The target is a cupin from Actinomycetota.

Target sequence: MLIDFNAIRETVVPGMNDGEGVVGARMQVNDSGRFVLTRIPSGSSIGVHEQRTSDDINYVISGTGIAVCDGTRENLVPGVCHVCPTGSSHSIVNTGTDDLLLFTFVAAG

Starting nanobody, numbered sequentially along the chain: QVQLVESGGALVQPGGSLRLSCAASGFIRRGPVGRWYRQAPGKEREWVAGMYPRYDFTSYEDSVKGRFTISRDDARNTVYLQMNSLKPEDTAVYYCNVLSRREYWGQGTQVTVSS

The predicted pose of the binder on its target:
């Protein structure tokens, strides 16, 4: 099976999890879970939220930013993978000047 | 609805200091992202500094690091840029940017650093 995010229209969500700005998402859901191409414009954020059912896995494709996971700051640069385990809370902020582009996966619960 | 008004731009000599202010009128929810941009004549607008109060984080463009400090006063709905050790290359129009659920821009304030 192939998921082609280029064929999925982006949904723009203002104030995701009480964050700043907007977040763009191209999402495919199947029996494996949620597959998301996540775009966070400069200064925008996914606000603090708890992972209640599954880990939230975020691979950085391009751009820079920070994640704050249970109070610990993690630097986001291309090639790293931020994982918020089930039971933890996190936020993700684009502190750079370009789009922060992530591949996001949340396993079916 | 929301307006941003910059002030504090002036003509100063190299090595001088200025403090820019950006006052917001109208309602903006708590803890917005505050940023400063600048645009020199004939150049594209460039980011200078940002503060992310809800994440206790500040960052600066490399050429201003150690010389400029971004801060805010919540009670006054005001973002500041303290600029020290000014150089001629800092000459630009400085724009305040506030990001909450929406993005707001000020009209700019001119900073000129010249002997």
């Amino acid at each position: 099976m192939l998921i082609d995010f280029n064929a999925i229209r982006e949904t723009v969500v203002p104030g995701m999890n009480d964050g700043e700005g907007v977040v763009g998402a191209r999402m495919q859901v199947n029996d494996s879970g949620r597959f998301v191409l996540t775009r966070i414009p400069s200064g925008s954020s996914i606000g603090v939220h708890e992972q209640r059912t599954s880990d939230d896995i975020n691979y950085v494709i391009s751009g820079t930013g920070i994640a704050v996971c249970d109070g610990t700051r993690e630097n986001l640069v291309p090639g790293v993978c931020h994982v918020c385990p089930t039971g933890s809370s996190h936020s993700i902020v684009n502190t750079g000047t370009d789009d922060l582009l992530l591949f996001t996966f949340v396993a079916a619960g | 609805q929301v307006q941003l008004v910059e002030s504090g731009g002036a003509l100063v000599q190299p090595g001088g200091s200025l403090r820019l202010s950006c006052a917001a009128s109208g309602f903006i929810r708590r803890g917005p992202v505050g940023r400063w941009y600048r645009q020199a004549p004939g150049k594209e607008r460039e980011w200078v500094a940002g503060m992310y109060p809800r994440y206790d984080f500040t960052s600066y463009e490399d050429s201003v690091k150690g010389r400029f400090t971004i801060s805010r006063d919540d009670a006054r709905n005001t973002v500041y840029l303290q600029m020290n050790s000014l150089k001629p290359e800092d000459t630009a129009v400085y724009y305040c940017n506030v990001l909450s659920r929406r993005e707001y821009w000020g009209q700019g304030t001119q900073v000129t650093v010249s002997s």

All structures and binding effects below are computed predictions rather than measurements.

## Mutant 1: Y52L/F57T

In the binder's CDR2, Y52 rests against target V93 and T95, and F57 against target I66, R73 and T95. With Y52L/F57T, the nanobody is expected to be a weaker binder. It cannot be placed reliably on the target, perhaps because the smaller side chains cover too little of this patch. The starting design remains the template.

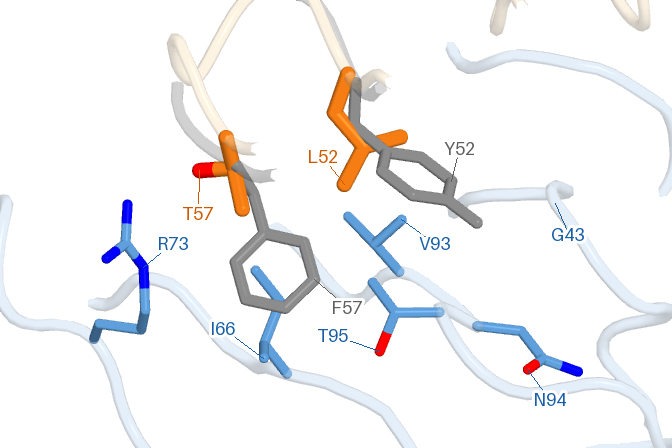
Y52L/F57T overlaid on the template's pose near target I66, R73, V93 and T95, with old side chains gray, new ones orange and target residues blue. Dashes in these pictures mark polar contacts in a single prediction; some don't hold up in repeat predictions, and the text doesn't count them.

## Mutant 2: Y52F/F57Y

Y52F/F57Y moves a hydroxyl between the same two rings, which cover target I66, R73, V93 and T95. This mutant is expected to be a much stronger binder and becomes the template. F52 keeps the old contacts and adds target G43, while Y57 has the same partners as before. Binder Y55 loses its hydrogen bond to target S45. A fully nonpolar ring may sit better at 52, but the two edits share the credit.

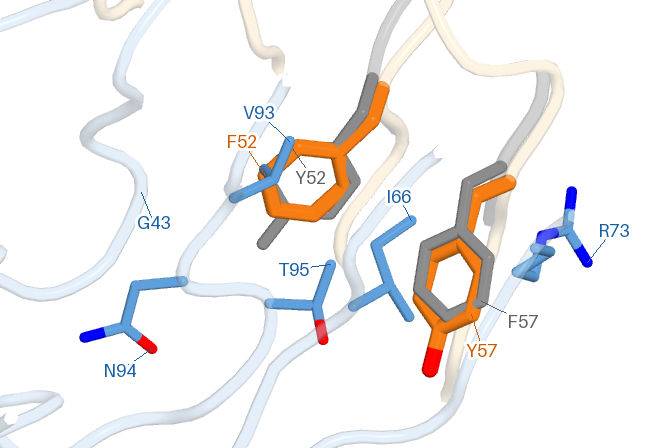
Y52F/F57Y beside target G43, I66, R73, V93 and T95.

## Mutant 3: L99I/S100T

These edits are in CDR3, where L99 lies against target E20, G21 and G43, and S100 makes a backbone-to-backbone hydrogen bond with G21. A stronger binder is expected, so both edits carry forward. I99 contacts E20 and G43, T100 keeps the backbone bond, and binder R35 loses its bond to the backbone of target S42. Added contacts don't explain the gain; possibly the beta-branched side chains steady the loop.

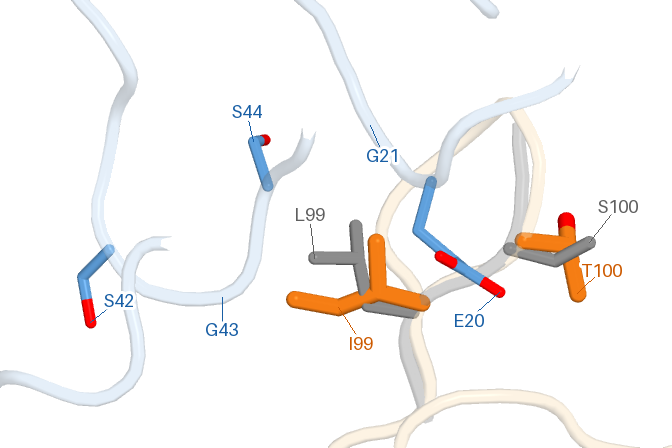
L99I/S100T with target E20, G21 and G43.

## Mutant 4: D56R/I99D

The backbone of binder D56 hydrogen-bonds to target R73, and I99 leans on target E20 and G43. D56R/I99D is expected to be a far weaker binder, with no dependable binding mode. Charge repulsion is a plausible cause, since arginine arrives near R73 and aspartate near E20.

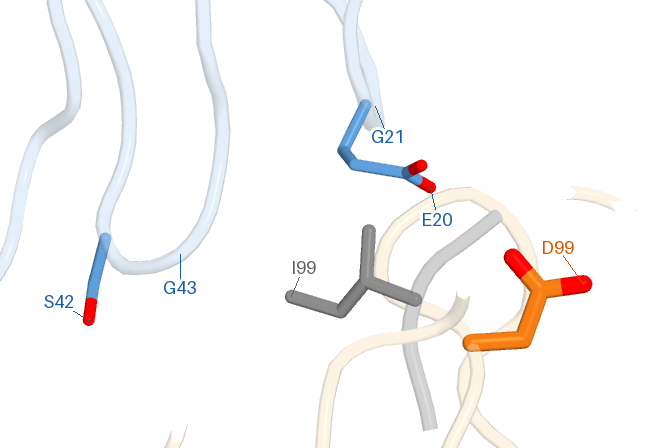
I99D near target E20, G21, S42 and G43.

## Mutant 5: R54Y/S59Q

R54 in CDR2 forms salt bridges with target D18 and E20 and hydrogen-bonds to the D18 backbone, whereas S59 only grazes target T95. The expectation for R54Y/S59Q is a much weaker binder. Y54 touches target V48 instead of the acidic loop, and Q59 stays marginal. Binder Y55 gains target V68, but F52 loses G43 and N94, and Y57 loses R73. Removing the charge that pairs with the acidic loop is the likeliest cause.

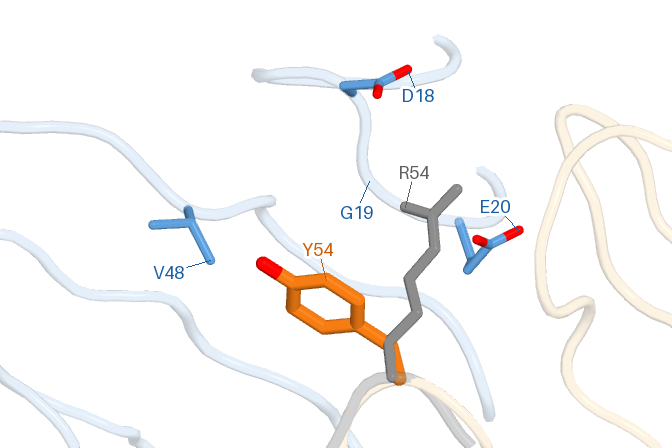
R54Y with target D18, G19, E20 and V48.

## Mutant 6: R29S/F52Y

R29 in CDR1 has a salt bridge to target D18, and F52 covers target G43, V93, N94 and T95. The pair gives what is expected to be a weaker binder. S29 makes no lasting contact and Y52 keeps only V93 and T95, although binder Y55 gains hydrogen bonds to target E20 and S45. Both the missing salt bridge and the reduced ring contact could contribute.

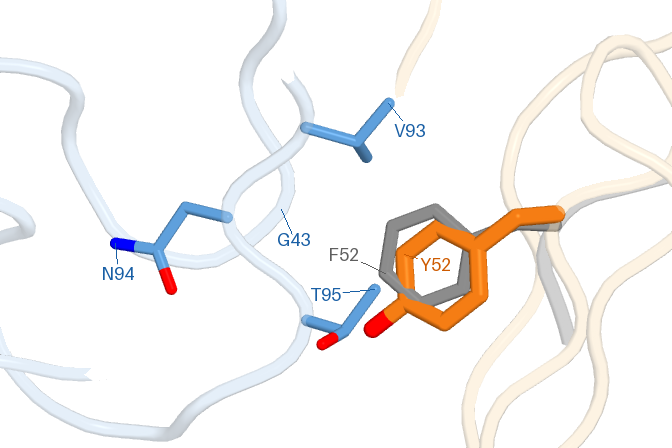
F52Y beside target G43, V93, N94 and T95.

## Mutant 7: R54H/I99Q

This mutant changes R54, the partner of target D18 and E20, along with I99, which touches target E20 and G43. It is expected to be a much weaker binder, and its placement is uncertain. Histidine is shorter than arginine and mostly neutral, so it probably cannot replace the salt bridges, while glutamine makes a nonpolar contact polar.

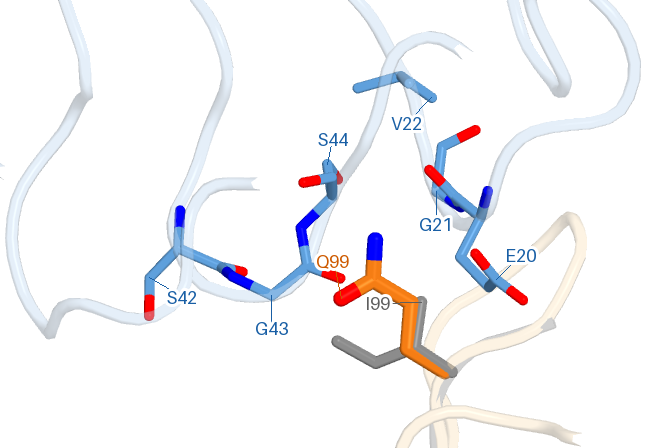
I99Q overlaid on the template's pose near target E20, G21 and G43.

## Mutant 8: R29G/Y55Q

R29 pairs with target D18, while Y55 in CDR2 sits against target V93 and bonds through its backbone to R73. R29G/Y55Q is expected to be a weaker binder. Q55 retains both interactions and adds target I66 and V68, but G29 holds no contact and binder F52 loses target N94. As with R29S, the lost salt bridge is a reasonable suspect, though the missing ring may matter too.

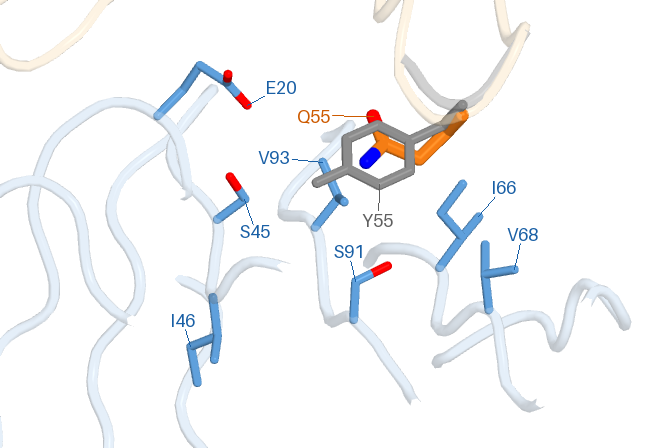
Q55 replacing Y55 among target S45, I66, V68 and V93.

## Mutant 9: I99S/T100L

In the template, I99 meets target E20 and G43, and T100 bonds backbone to backbone with target G21. Changing both is expected to produce a far weaker binder. No convincing complex emerges. Serine probably leaves the space at 99 underfilled, and leucine at 100 could disturb the backbone pairing.

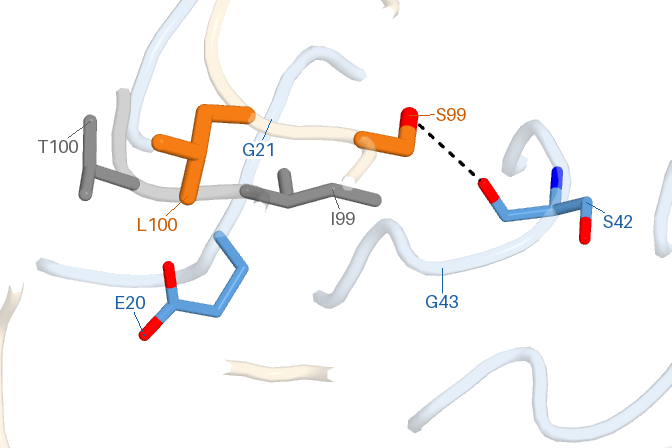
I99S/T100L near target E20, G21, S42 and G43.

## Mutant 10: G31Y/Y57M

G31 in CDR1 just brushes target E20, and Y57 lies across target I66, R73 and T95. Here a much weaker binder is expected. Y31 still hardly reaches E20, and M57 keeps the ring's partners. Elsewhere, binder R54 loses its D18 salt bridge and its packing against E20, and F52 loses N94, while R35 regains the S42 backbone and Y55 gains V68. The bulk at 31 or the flexible methionine may shift the binder enough to loosen R54.

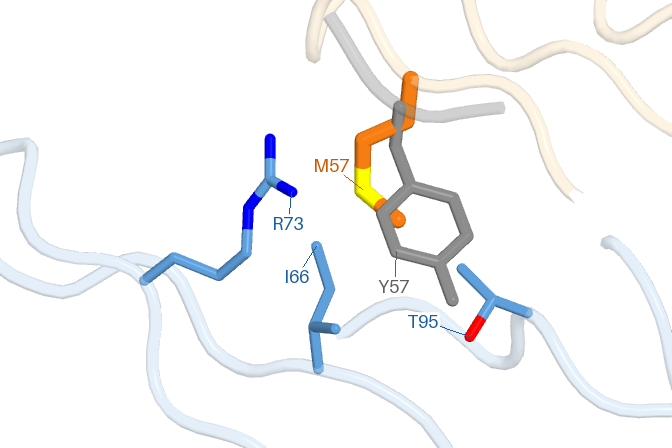
Y57M against target I66, R73 and T95.

## Mutant 11: F52R/Y57R

F52R/Y57R replaces the rings that cover target G43, I66, R73 and V93 through T95. The result is expected to be a far weaker binder, and the prediction settles on no clear pose. Charged, flexible side chains likely suit the nonpolar I66 and V93 poorly, and target R73 could repel R57.

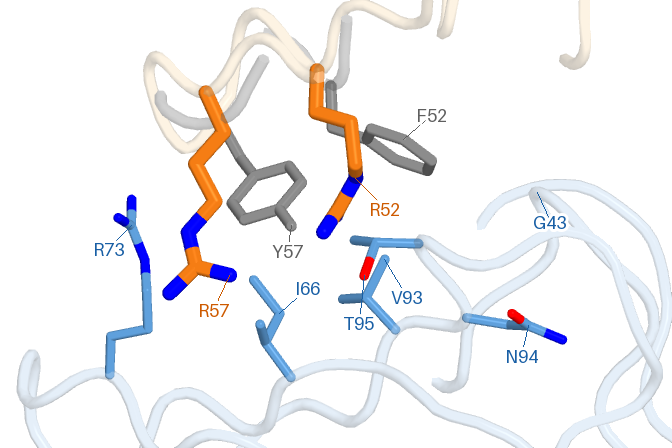
F52R/Y57R overlaid on the template's pose near target I66, R73, V93 and T95.

## Mutant 12: F52L/Y55F

F52 spans target G43 and V93 through T95, while Y55 touches V93 and has a backbone bond to target R73. F52L/Y55F is expected to be a much weaker binder, without a trustworthy pose. Both edits leave nonpolar side chains, so hydrophobicity alone seems insufficient. The flat ring at 52, the hydroxyl at 55, or both may be needed.

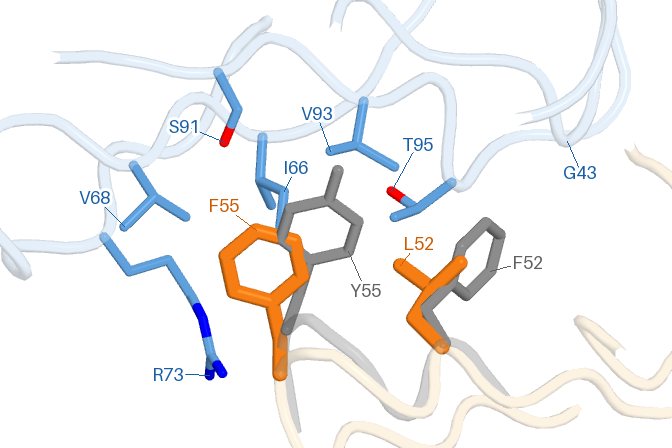
F52L/Y55F overlaid on the template's pose near target G43, V68, V93 and T95.

## Mutant 13: R30S/R101I

R30 in CDR1 has no stable target contact. R101 in CDR3, which paired with target D18 in the starting design, now only skims target P14, G15 and G21. This mutant is expected to be a stronger binder, and it takes over as the template. S30 also stays clear of the target, I101 lightly touches the same residues plus G19, and binder Y55 recovers its hydrogen bond to target S45. The contacts explain little, but isoleucine may suit a proline and glycine surface better than an unpaired charge does.

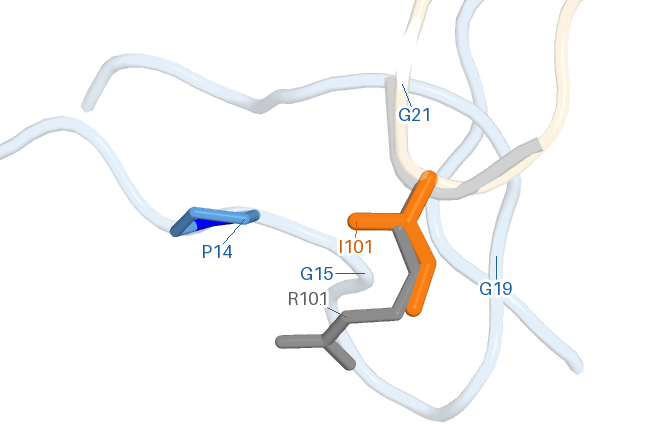
R101I beside target P14, G15, G19 and G21.

## Mutant 14: Y55E/Y57F

Y55 now hydrogen-bonds to target S45 as well as engaging R73 and V93, and Y57 covers target I66, R73 and T95. With Y55E/Y57F, a far weaker binder is expected. The nanobody adopts a different pose, with E55 bonding to target Q51 and T53 and F57 against target M16 and N17. Since F57 fitted the original site in the starting design, the glutamate, an acid near V93 and E20, is the likelier cause.

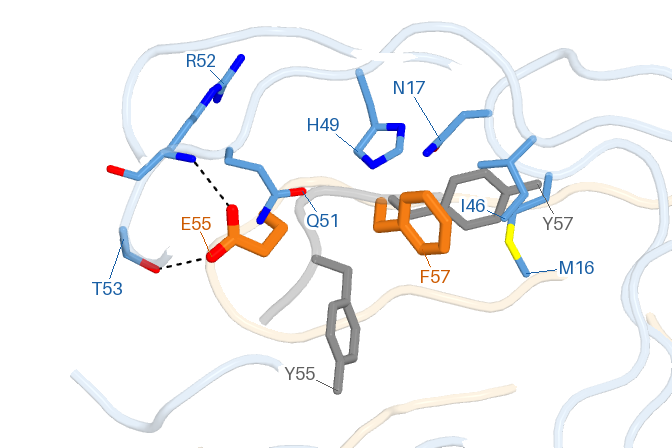
Y55E/Y57F with the template overlaid on the mutant's pose, near target M16, N17, Q51 and T53.

## Mutant 15: F52W/Y55R

Both F52 and Y55 touch target V93; F52 also reaches G43, N94 and T95, and Y55 bonds to S45 and R73. F52W/Y55R is expected to be a much weaker binder. Its position on the target is unresolved. Tryptophan may be too large for the space, and arginine brings charge to a partly nonpolar patch near R73.

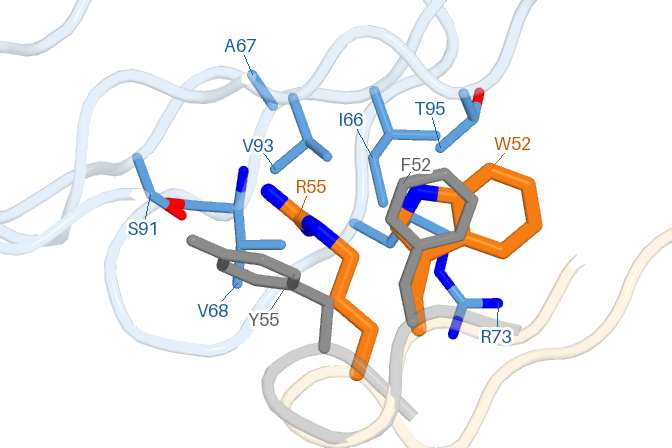
F52W/Y55R overlaid on the template's pose near target V68, R73, V93 and T95.

## Mutant 16: R35K/Y55N

Binder R35 hydrogen-bonds to target S42, and Y55 engages target S45, R73 and V93. A far weaker binder is expected from R35K/Y55N, for which no reliable pose is found. Lysine may not reproduce arginine's bonding geometry, and asparagine is probably too short to both cover V93 and reach S45.

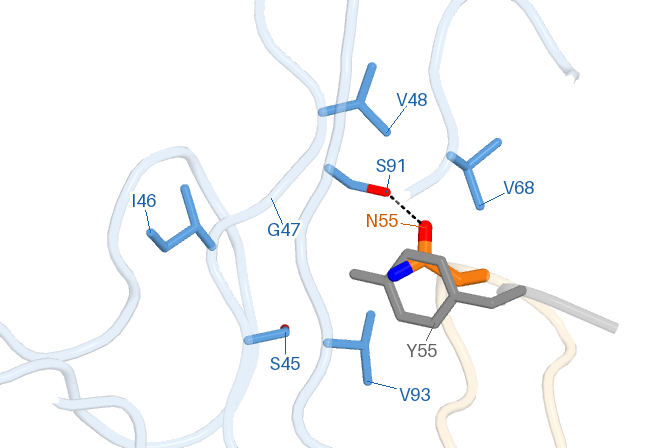
Y55N near target S45, V68, S91 and V93.

## What the predictions favor

The best design is mutant 13, carrying R30S/Y52F/F57Y/L99I/S100T/R101I. It has a confidently modelled interface and is expected to be a much stronger binder than the starting nanobody.

Final sequence: QVQLVESGGALVQPGGSLRLSCAASGFIRSGPVGRWYRQAPGKEREWVAGMFPRYDYTSYEDSVKGRFTISRDDARNTVYLQMNSLKPEDTAVYYCNVITIREYWGQGTQVTVSS

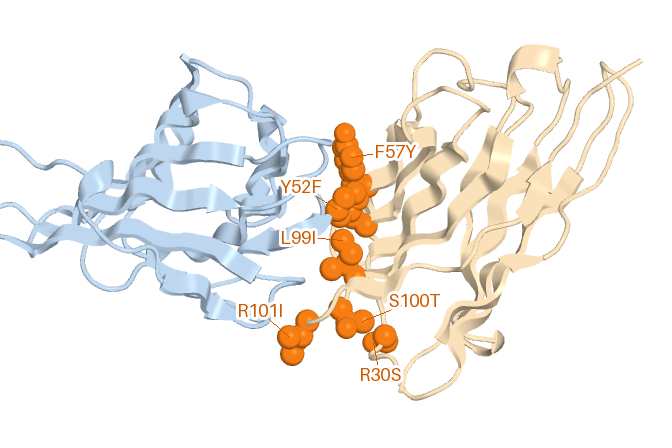
The final complex, with the target pale blue, the binder pale orange and side chains that differ from the start as orange spheres.

Because the edits came in pairs, preferences at individual positions are inferences. At the target's acidic D18 and E20, the predictions favor arginines at binder 29 and 54. Over the target strands bearing I66, R73 and V93, they favor aromatic rings: phenylalanine at 52 and tyrosine at 55 and 57.

In CDR3, they favor a branched nonpolar residue at 99 against target E20 and G43, with threonine at 100 keeping the backbone bond to G21. Binder V33 on target E20, R35 on S42, W47 on T97 and the D56 backbone on R73 complete the interface, while positions 30 and 101 can do without arginine.

The predictions argue against removing the arginines at 29 and 54, putting polar or charged residues at 99, and shrinking, charging or greatly enlarging the CDR2 rings.